# A nanobody against a Eurybiavirus DUF1825 protein

A tyrosine sat on one side of this largely helical site, beside a broad patch of methionines, leucines and valines interrupted by a glutamine. The target was a DUF1825 domain-containing protein from Eurybiavirus, and the binder was a nanobody (VHH). All structures and binding changes described here were computed, and none was measured in the lab.

Target sequence: MKFFQSEVVQQELHQMQELYMDINKMGLMLSLDQKKEQLQKMMRLIEIQQTMYMRVSLSEDPEAKKLVDQVKNAAAMLGMPKEEIGPQFYDKLKENVRKMMKELPE

Starting binder: QVQLQESGGGLVMTGGSLRLSCAVSGRTSSLSILAWFRQAPGKEREFVSGMGVRSGSTYSADSVKDRFTISRDKTKNTVYLQMNSLKPEDTAVYYCAAGNLLMLFGALDPNNYAYWGQGTQVTVSS

The two are predicted to dock like this:
Amino acid sequence: MKFFQSEVVQQELHQMQELYMDINKMGLMLSLDQKKEQLQKMMRLIEIQQTMYMRVSLSEDPEAKKLVDQVKNAAAMLGMPKEEIGPQFYDKLKENVRKMMKELPE
Amino acid sequence: QVQLQESGGGLVMTGGSLRLSCAVSGRTSSLSILAWFRQAPGKEREFVSGMGVRSGSTYSADSVKDRFTISRDKTKNTVYLQMNSLKPEDTAVYYCAAGNLLMLFGALDPNNYAYWGQGTQVTVSS
């Protein structure tokens, strides 16, 4: 069965790309409300990536296995050991965003 | 915003070497990855080599990993691609790209990079 033929997979890929582009368009000089919005989009993006990582990890499709290798290589470029990449990696990213949200003034 | 400008392309003989440069300017503090892509005639853009901005760690496509090396001069804010043992199949337009890698999925996918240079032509003659 072809992993990338799934409508759910295609929808999630589109959602990830849309969120990524939205975050990049916002820039760095943000109001407090805009920063909260950016962090919410970042959290959502991380959540979708975590879901997608679990889907690719359970798939027997060779194309999905290539995607797992790509994720591990990308994490290595960011300075993470490849052996630390897994569902818990995304939990760590979510915790970092939660800390940033808590540090925002009320 | 980030601006990227490639240079150093040209015509080179098979087996020769060439070094591409990419000048990076603008708001670079949000970037996490710098990469080179290439597009041969009639083909889609493909990943060549990338580097993590903070870690300095690199990754290159299998077809070039023993011949091409990505590097960076932080003082000049310039990224290089050293290309050795060039082959006719390396003929392409080479693009410098940059992004913030919140999307580990598709780090090699050109659609996930926000900033691009205009490209520089590399032609390898036999």
């Amino acid at each position: 069965m072809k992993f990338f033929q799934s409508e759910v997979v295609q929808q999630e890929l589109h959602q990830m790309q849309e969120l990524y582009m939205d975050i990049n368009k916002m820039g760095l000089m943000l109001s407090l409300d805009q920063k909260k919005e950016q962090l919410q989009k970042m959290m959502r993006l991380i959540e979708i990536q975590q879901t997608m990582y679990m889907r690719v990890s359970l798939s027997e499709d060779p194309e999905a296995k290539k995607l797992v290798d790509q994720v591990k290589n990308a994490a290595a470029m960011l300075g993470m050991p490849k052996e630390e990449i897994g569902p818990q990696f995304y939990d760590k990213l979510k915790e970092n965003v939660r800390k940033m949200m808590k540090e925002l003034p009320e | 915003q980030v601006q990227l400008q490639e240079s150093g392309g040209g015509l080179v003989m098979t087996g020769g070497s060439l070094r591409l440069s990419c000048a990076v300017s603008g708001r670079t503090s949000s970037l996490s990855i710098l990469a080179w892509f290439r597009q041969a005639p009639g083909k889609e853009r493909e990943f060549v080599s990338g580097m993590g901005v903070r870690s300095g760690s690199t990754y290159s496509a299998d077809s070039v990993k023993d011949r091409f090396t990505i590097s960076r001069d932080k003082t000049k804010n310039t990224v290089y691609l050293q290309m050795n043992s060039l082959k006719p199949e390396d003929t392409a337009v080479y693009y410098c790209a940059a992004g913030n890698l919140l999307m580990l999925f598709g780090a090699l996918d050109p659609n996930n990079y926000a900033y691009w240079g205009q490209g520089t032509q590399v032609t390898v003659s036999s």

Numbering ran sequentially along each chain, without an antibody scheme. At the start, the binder's CDR3 lay across the patch and hydrogen-bonded through its backbone to target Tyr20 and Gln49, while CDR2 met target Asn73 and Met77. In each step, a script made swaps in the incumbent, the best design so far. Swapped residues always belonged to the binder, and those they touched to the target.

## The rim around target Asn24 and Met77

The first step swapped Arg27 to Asn in CDR1 and Asn100 to Gly in CDR3. Arg27 had rested on Leu28, and the backbone of Asn100 had hydrogen-bonded to Tyr20. With both introduced, the prediction was much tighter binding, and this variant became the incumbent. Asn27 still touched Leu28, while the backbone of Gly100 bonded to Asn24 instead. Binder Leu102 gained a backbone bond to target Tyr20 and traded packing on Ile23 for Ile46. Glycine's flexibility may have let the loop settle differently, though neither swap was tested alone.

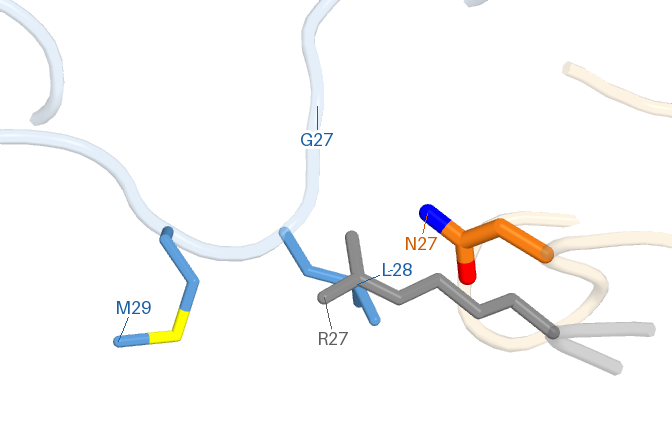
Arg27 to Asn near target Gly27, Leu28 and Met29, with the old side chain gray, the new one orange and the target's residues blue. These views use one predicted model apiece and draw its polar contacts as dashes; a bond that most other predictions lack is treated as absent in the text.

Next came Ser57 to Arg, where the serine had lain against Met77, and Ala114 to Asn, where the alanine had met Asn24. The predicted effect on binding, judged against the incumbent, was a reduction. Asn114 reached Met21 and hydrogen-bonded to Asn24, but Arg57 touched Ala76 in place of Met77, and binder Tyr59 lost its bond to target Asn73. Disturbance of CDR2 may have outweighed the added contacts.

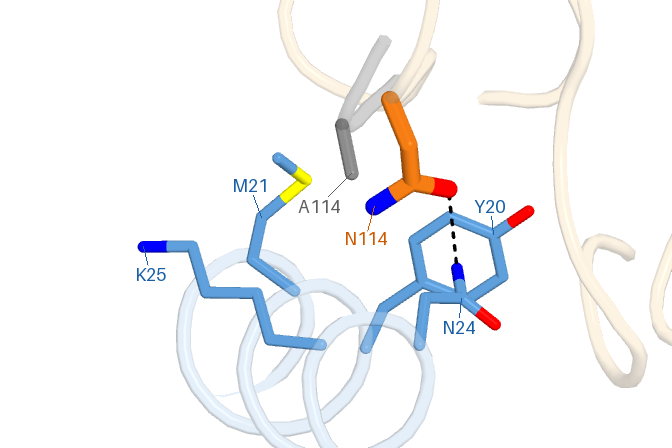
Ala114 to Asn beside target Tyr20, Met21, Asn24 and Lys25.

## The CDR3 loop along target Tyr20

Gly100 to Lys, Leu102 to Phe and Ala114 to Gly were tried together. Gly100 and Ala114 had both met Asn24; Leu102 had nestled against Met42, Leu45 and Ile46, with backbone bonds to Tyr20 and Gln49. Modelled binding by this variant trailed that of the incumbent. Lys100 bonded to the backbone of Met26 and Gly114 only grazed Asn24, while Phe102 exchanged all the leucine's contacts for Leu78. The ring may have fitted the leucine's niche poorly, though the other swaps could have contributed.

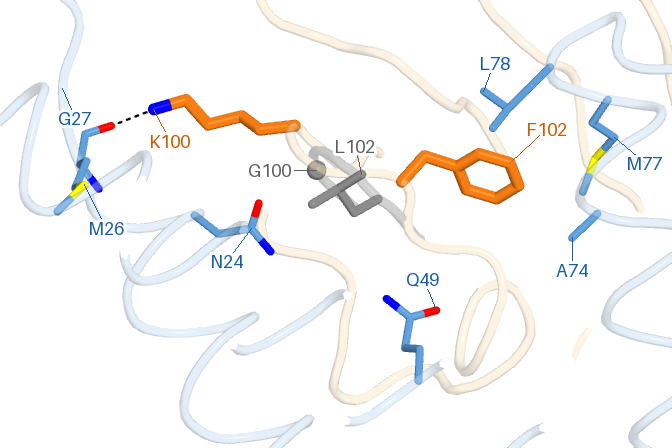
Leu102 to Phe and Gly100 to Lys, with target Asn24, Met26, Gln49 and Leu78.

The following step combined Gly100 to Arg, Phe105 to Tyr and Tyr115 to Phe. Gly100 and Tyr115 had hydrogen-bonded to Asn24. Phe105 had sat among Met16, Gln49, Met52, Val56, Leu67 and Val71, its backbone bonded to Tyr20 and Gln49. The swaps seemed to diminish predicted affinity sharply, and the binder could not be placed reliably. A hydroxyl forced into a greasy pocket, a hydroxyl removed at the rim and the loss of glycine were all plausible causes.

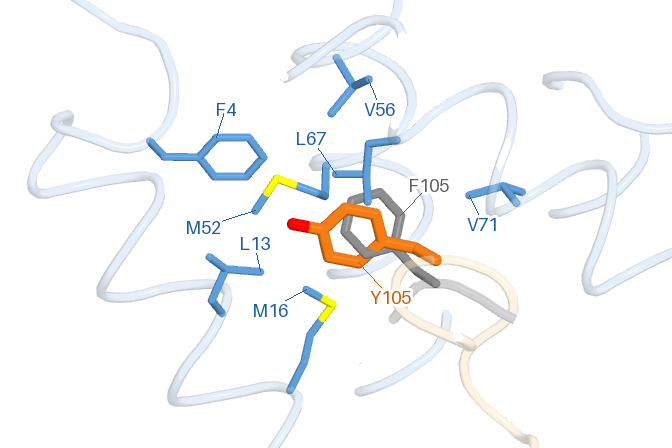
Phe105 to Tyr among target Met16, Met52, Val56, Leu67 and Val71.

Ser29 to Asn and Gly99 to Asn altered residues that had only brushed Leu28 and Asn24, respectively. Per the model, the pair probably impaired recognition of the target severely. Asn29 found no stable partner and Asn99 remained marginal. Backbone bonds from binder Gly100 and Leu102 to target Asn24 and Tyr20 disappeared, as did the bond from binder Tyr59. The swaps may therefore have acted through loop shape.

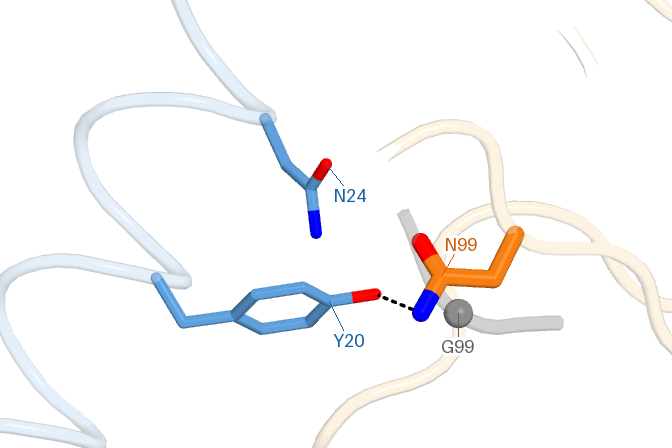
Gly99 to Asn near target Tyr20 and Asn24.

Met103, which had leaned on Tyr20, was then swapped to Leu on its own. This made the binder engage the target better in the prediction, and the variant took over as incumbent. Leu103 kept the Tyr20 contact. Binder Leu104 added a backbone bond to that tyrosine and packed against target Val71 and Tyr90, while letting go of Leu78. The less flexible, branched side chain may have steadied the loop while keeping a nonpolar face against the ring.

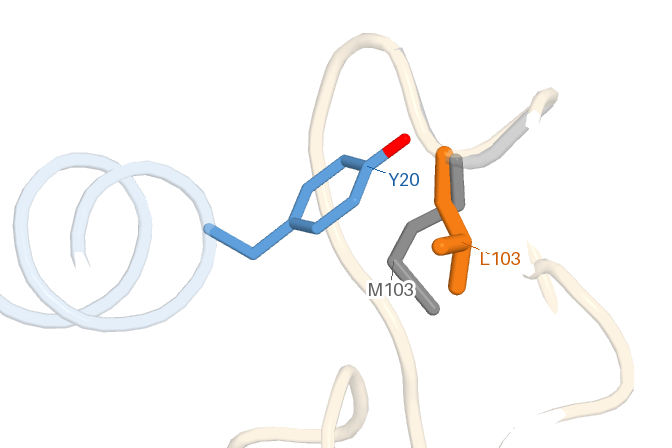
Met103 to Leu against target Tyr20.

Gly52 to Leu was paired with Asn112 to Phe. The glycine had scarcely reached Met77, and the asparagine had lain against Tyr20. Introducing both gave much looser predicted binding, with no dependable model of the complex. Each swap added considerable bulk, which might have crowded the target or the nanobody's own loops.

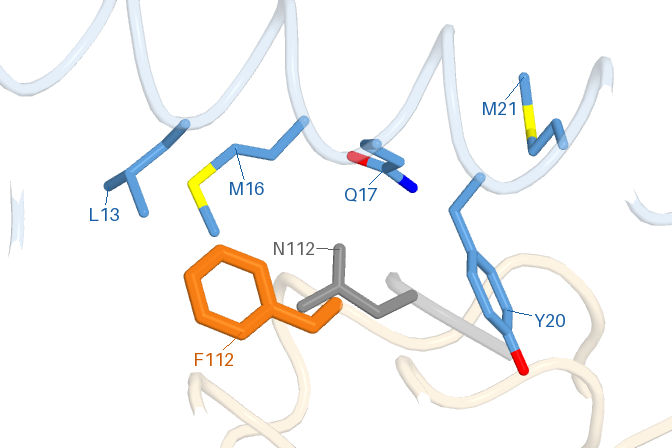
Asn112 to Phe near target Met16, Gln17, Tyr20 and Met21.

## The target's Gln70 helix and the central patch

Ala107, in faint contact with Ala74, was swapped to Glu. Relative to the incumbent, the computed effect on binding was a large reduction. Glu107 packed against Gln70 and Ala74, but binder Leu104 lost its bond to target Tyr20 and its contact with Val71, and binder Tyr59 lost its bond to target Asn73. A longer, charged side chain probably pushed the loop out of position here.

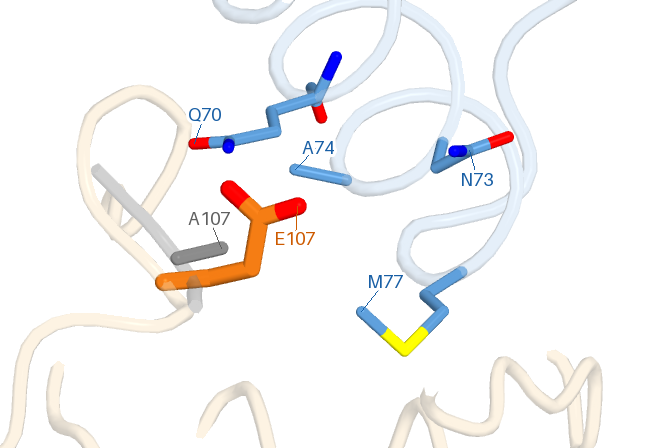
Ala107 to Glu beside target Gln70, Asn73, Ala74 and Met77.

Gly52 to Leu returned, now with Leu103 to Arg. Gly52 had skimmed Met77, and Leu103 had rested on Tyr20. Predicted binding fell far behind that of the incumbent, and no trustworthy pose emerged. Arginine put a charge where methionine and leucine had offered nonpolar surface. However, Leu52 had now appeared in two variants with uncertain poses, so it was also a suspect.

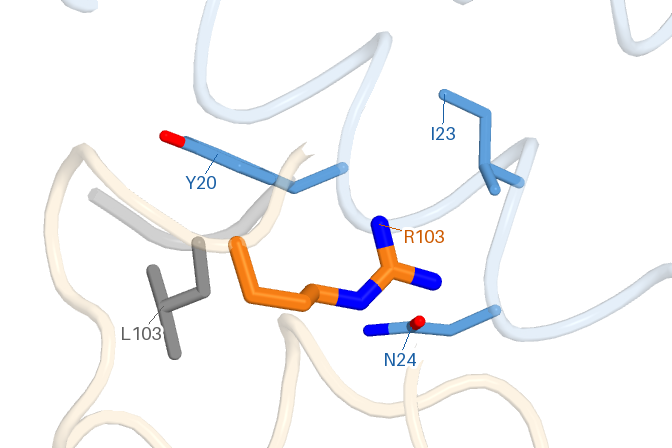
Leu103 to Arg near target Tyr20, Ile23 and Asn24.

Another step made three swaps: Ile33 to Leu, Leu104 to Gln and Phe105 to Leu. Ile33 had covered Met77 and Leu78, and Leu104 had touched Val71, Ala74, Ala75, Phe89 and Tyr90. Phe105 had filled its pocket, whose lining included Tyr53. Together they appeared to cut modelled affinity drastically, leaving the binder's position unresolved. A polar group at 104 and a smaller side chain at 105 could each have weakened the hydrophobic core, though the swaps were not separated.

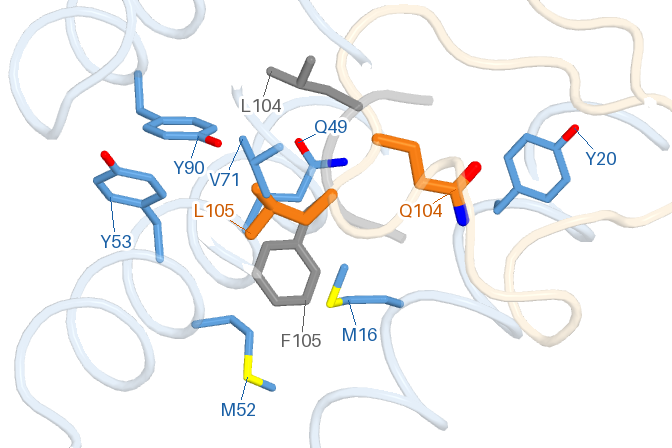
Phe105 to Leu and Leu104 to Gln, with target Met16, Tyr20, Met52, Tyr53, Val71 and Tyr90.

## The edges at target Met21, Gln70 and Met77

Tyr113, which had hardly touched Met21, was swapped to Trp. According to the model, this probably left recognition of the target intact, and the incumbent stayed. Trp113 made equally little contact, suggesting that the larger ring lay mostly outside the interface. Some contacts shifted elsewhere, including the loss of binder Ser57's packing on target Met77, without a clear net effect.

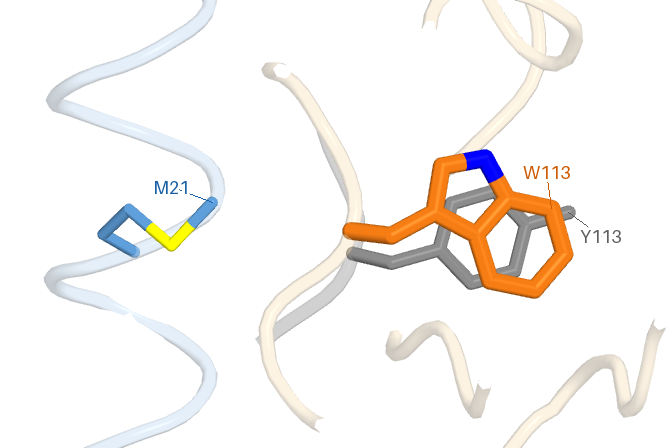
Tyr113 to Trp beside target Met21.

Tyr113 to Trp was then combined with Ser57 to Thr and Leu108 to Glu. Ser57 had met Met77, Leu108 had met Gln70, and Tyr113 had grazed Met21. The set made the binder hold the target better in the prediction, and all three were carried into the new incumbent. Thr57 touched Ala76 as well as Met77, Glu108 stayed against Gln70, and Trp113 remained peripheral. Since the tryptophan alone had been neutral, the gain more likely involved threonine's extra methyl group or a polar residue suiting the Gln70 edge.

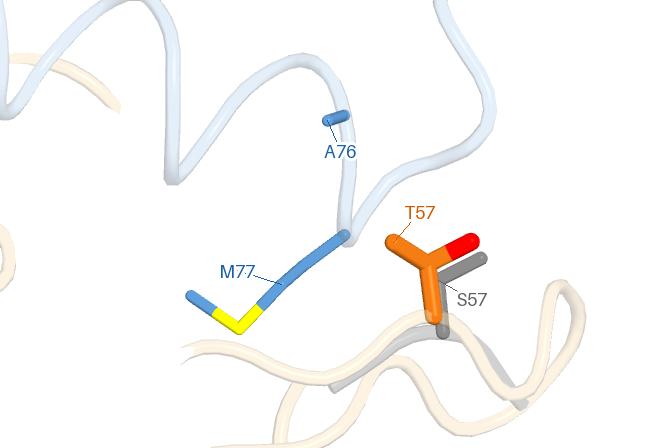
Ser57 to Thr against target Ala76 and Met77.

## The CDR3 anchors and their neighbours

Gly99 to Ala, Ala107 to Glu and Asn111 to Lys came next. Gly99 had lightly touched Asn24, Ala107 had brushed Gln70 and Ala74, and Asn111 had packed against Gln17. With these introduced, predicted binding was far looser. Ala99 stayed marginal, Glu107 pressed on Ala74, and Lys111 kept Gln17. Binder Leu102 came away from target Met42 and Leu45, and binder Phe105 lost its backbone bond to target Gln49. Glu107's earlier result made it a likely contributor.

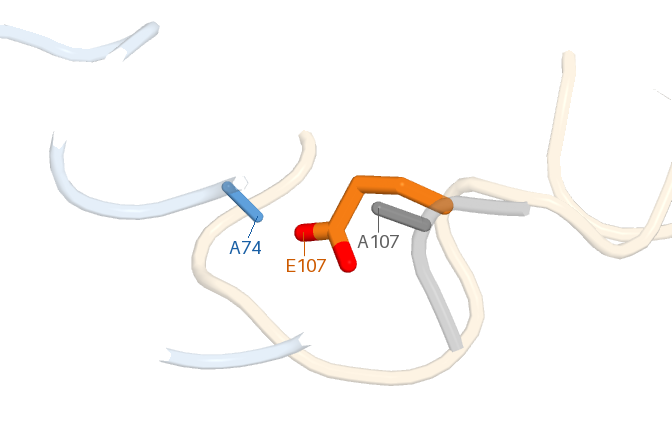
Ala107 to Glu next to target Ala74.

Leu102 to Val shortened the residue that had packed against Met42, Leu45 and Ile46 while bonding to Tyr20 and Gln49. Its modelled effect on binding, set against the incumbent, was a reduction. Val102 kept the backbone bonds and still touched Leu45 and Ile46, but no longer reached Met42. Binder Leu101 also lost target Ile23. Valine probably underfilled a niche that the larger phenylalanine had left altogether.

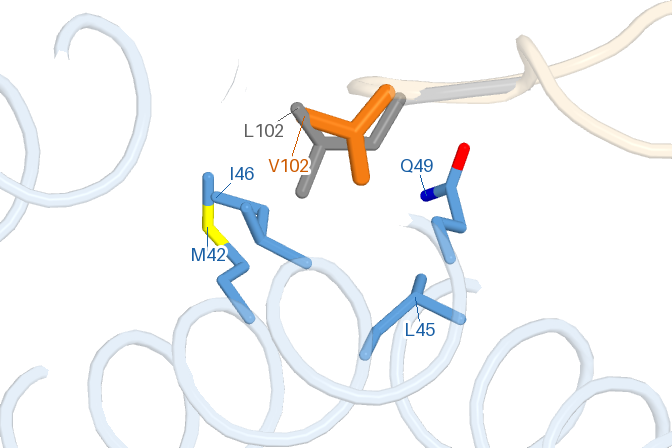
Leu102 to Val among target Met42, Leu45, Ile46 and Gln49.

Gly52 to Pro, Ser55 to Gly and Phe105 to Gln were made together. Gly52 had been just within reach of Met77, Ser55 had hydrogen-bonded to that residue's backbone, and Phe105 had occupied the hydrophobic pocket. Computed binding by this variant lagged far behind the incumbent's, and its pose was too uncertain to read. Glutamine was probably a poor substitute for a buried ring, although proline could also have distorted CDR2, and Gly55 lacked serine's hydroxyl.

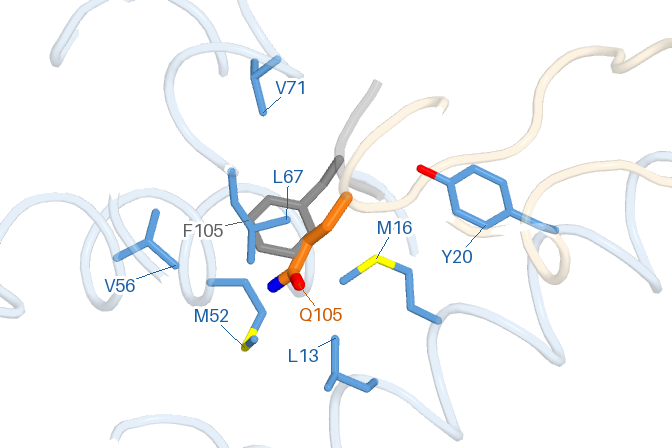
Phe105 to Gln, overlaid on the incumbent's pose, with target Met16, Tyr20, Met52, Val56, Leu67 and Val71.

Ala107 to Glu was tried alone again, now with Glu108 beside it; the alanine had only skirted Gln70 and Ala74. The swap seemed to lower predicted affinity steeply. Glu107 touched Gln70, while binder Phe105 lost its bond to target Gln49 and binder Ala114 left target Met21. Because the adjacent position accepted glutamate, the likely problem was local room for a long, charged group.

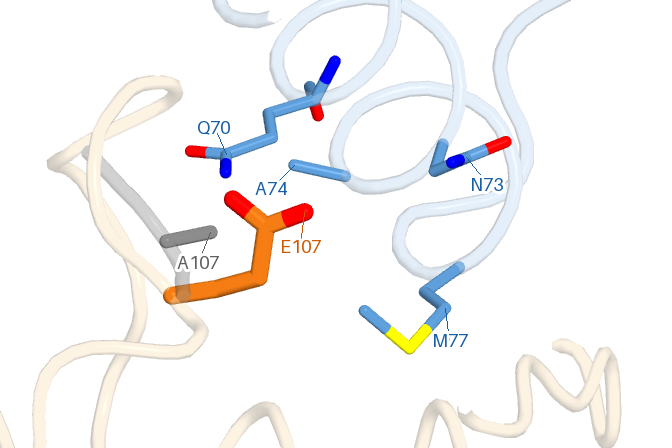
Ala107 to Glu with target Gln70, Asn73, Ala74 and Met77.

## The whole interface

The best design carried Arg27 to Asn, Ser57 to Thr, Asn100 to Gly, Met103 to Leu, Leu108 to Glu and Tyr113 to Trp. Its predicted binding was far better than the starting design's, and its interface was modelled with confidence.

Final binder: QVQLQESGGGLVMTGGSLRLSCAVSGNTSSLSILAWFRQAPGKEREFVSGMGVRSGTTYSADSVKDRFTISRDKTKNTVYLQMNSLKPEDTAVYYCAAGGLLLLFGAEDPNNWAYWGQGTQVTVSS

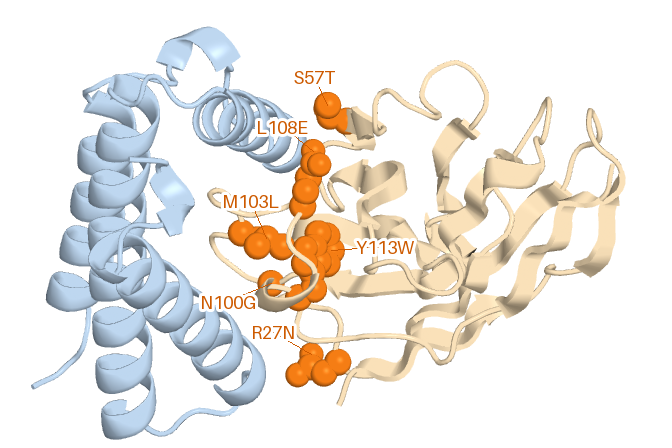
The whole final complex, with the target pale blue, the binder pale orange and the side chains that differ from the start as orange spheres.

The predictions favored a hydrophobic CDR3 tip with its backbone bonded to target Tyr20 and Gln49. Binder Leu102 reached target Met42, Leu45 and Ile46, and Leu103 lay on target Tyr20. Binder Leu104 covered target Ala74, Ala75, Leu78 and Phe89, while Phe105 filled the pocket around target Met52, Val56, Leu67 and Val71. At the rim, the favored binder had Gly100 and Tyr115 bonding to target Asn24, Ser55 and Thr57 at target Met77, and Glu108 at target Gln70.

The clearest things to avoid were glutamate at binder position 107 and valine at 102. Variants that replaced Phe105, put polar residues at 103 or 104, or enlarged Gly52, Gly99 or Gly100 also had weaker predicted binding, though always with other swaps present. Overall, the predictions favored well-fitted nonpolar side chains at the centre and small residues around them, even where those small residues hardly met the target.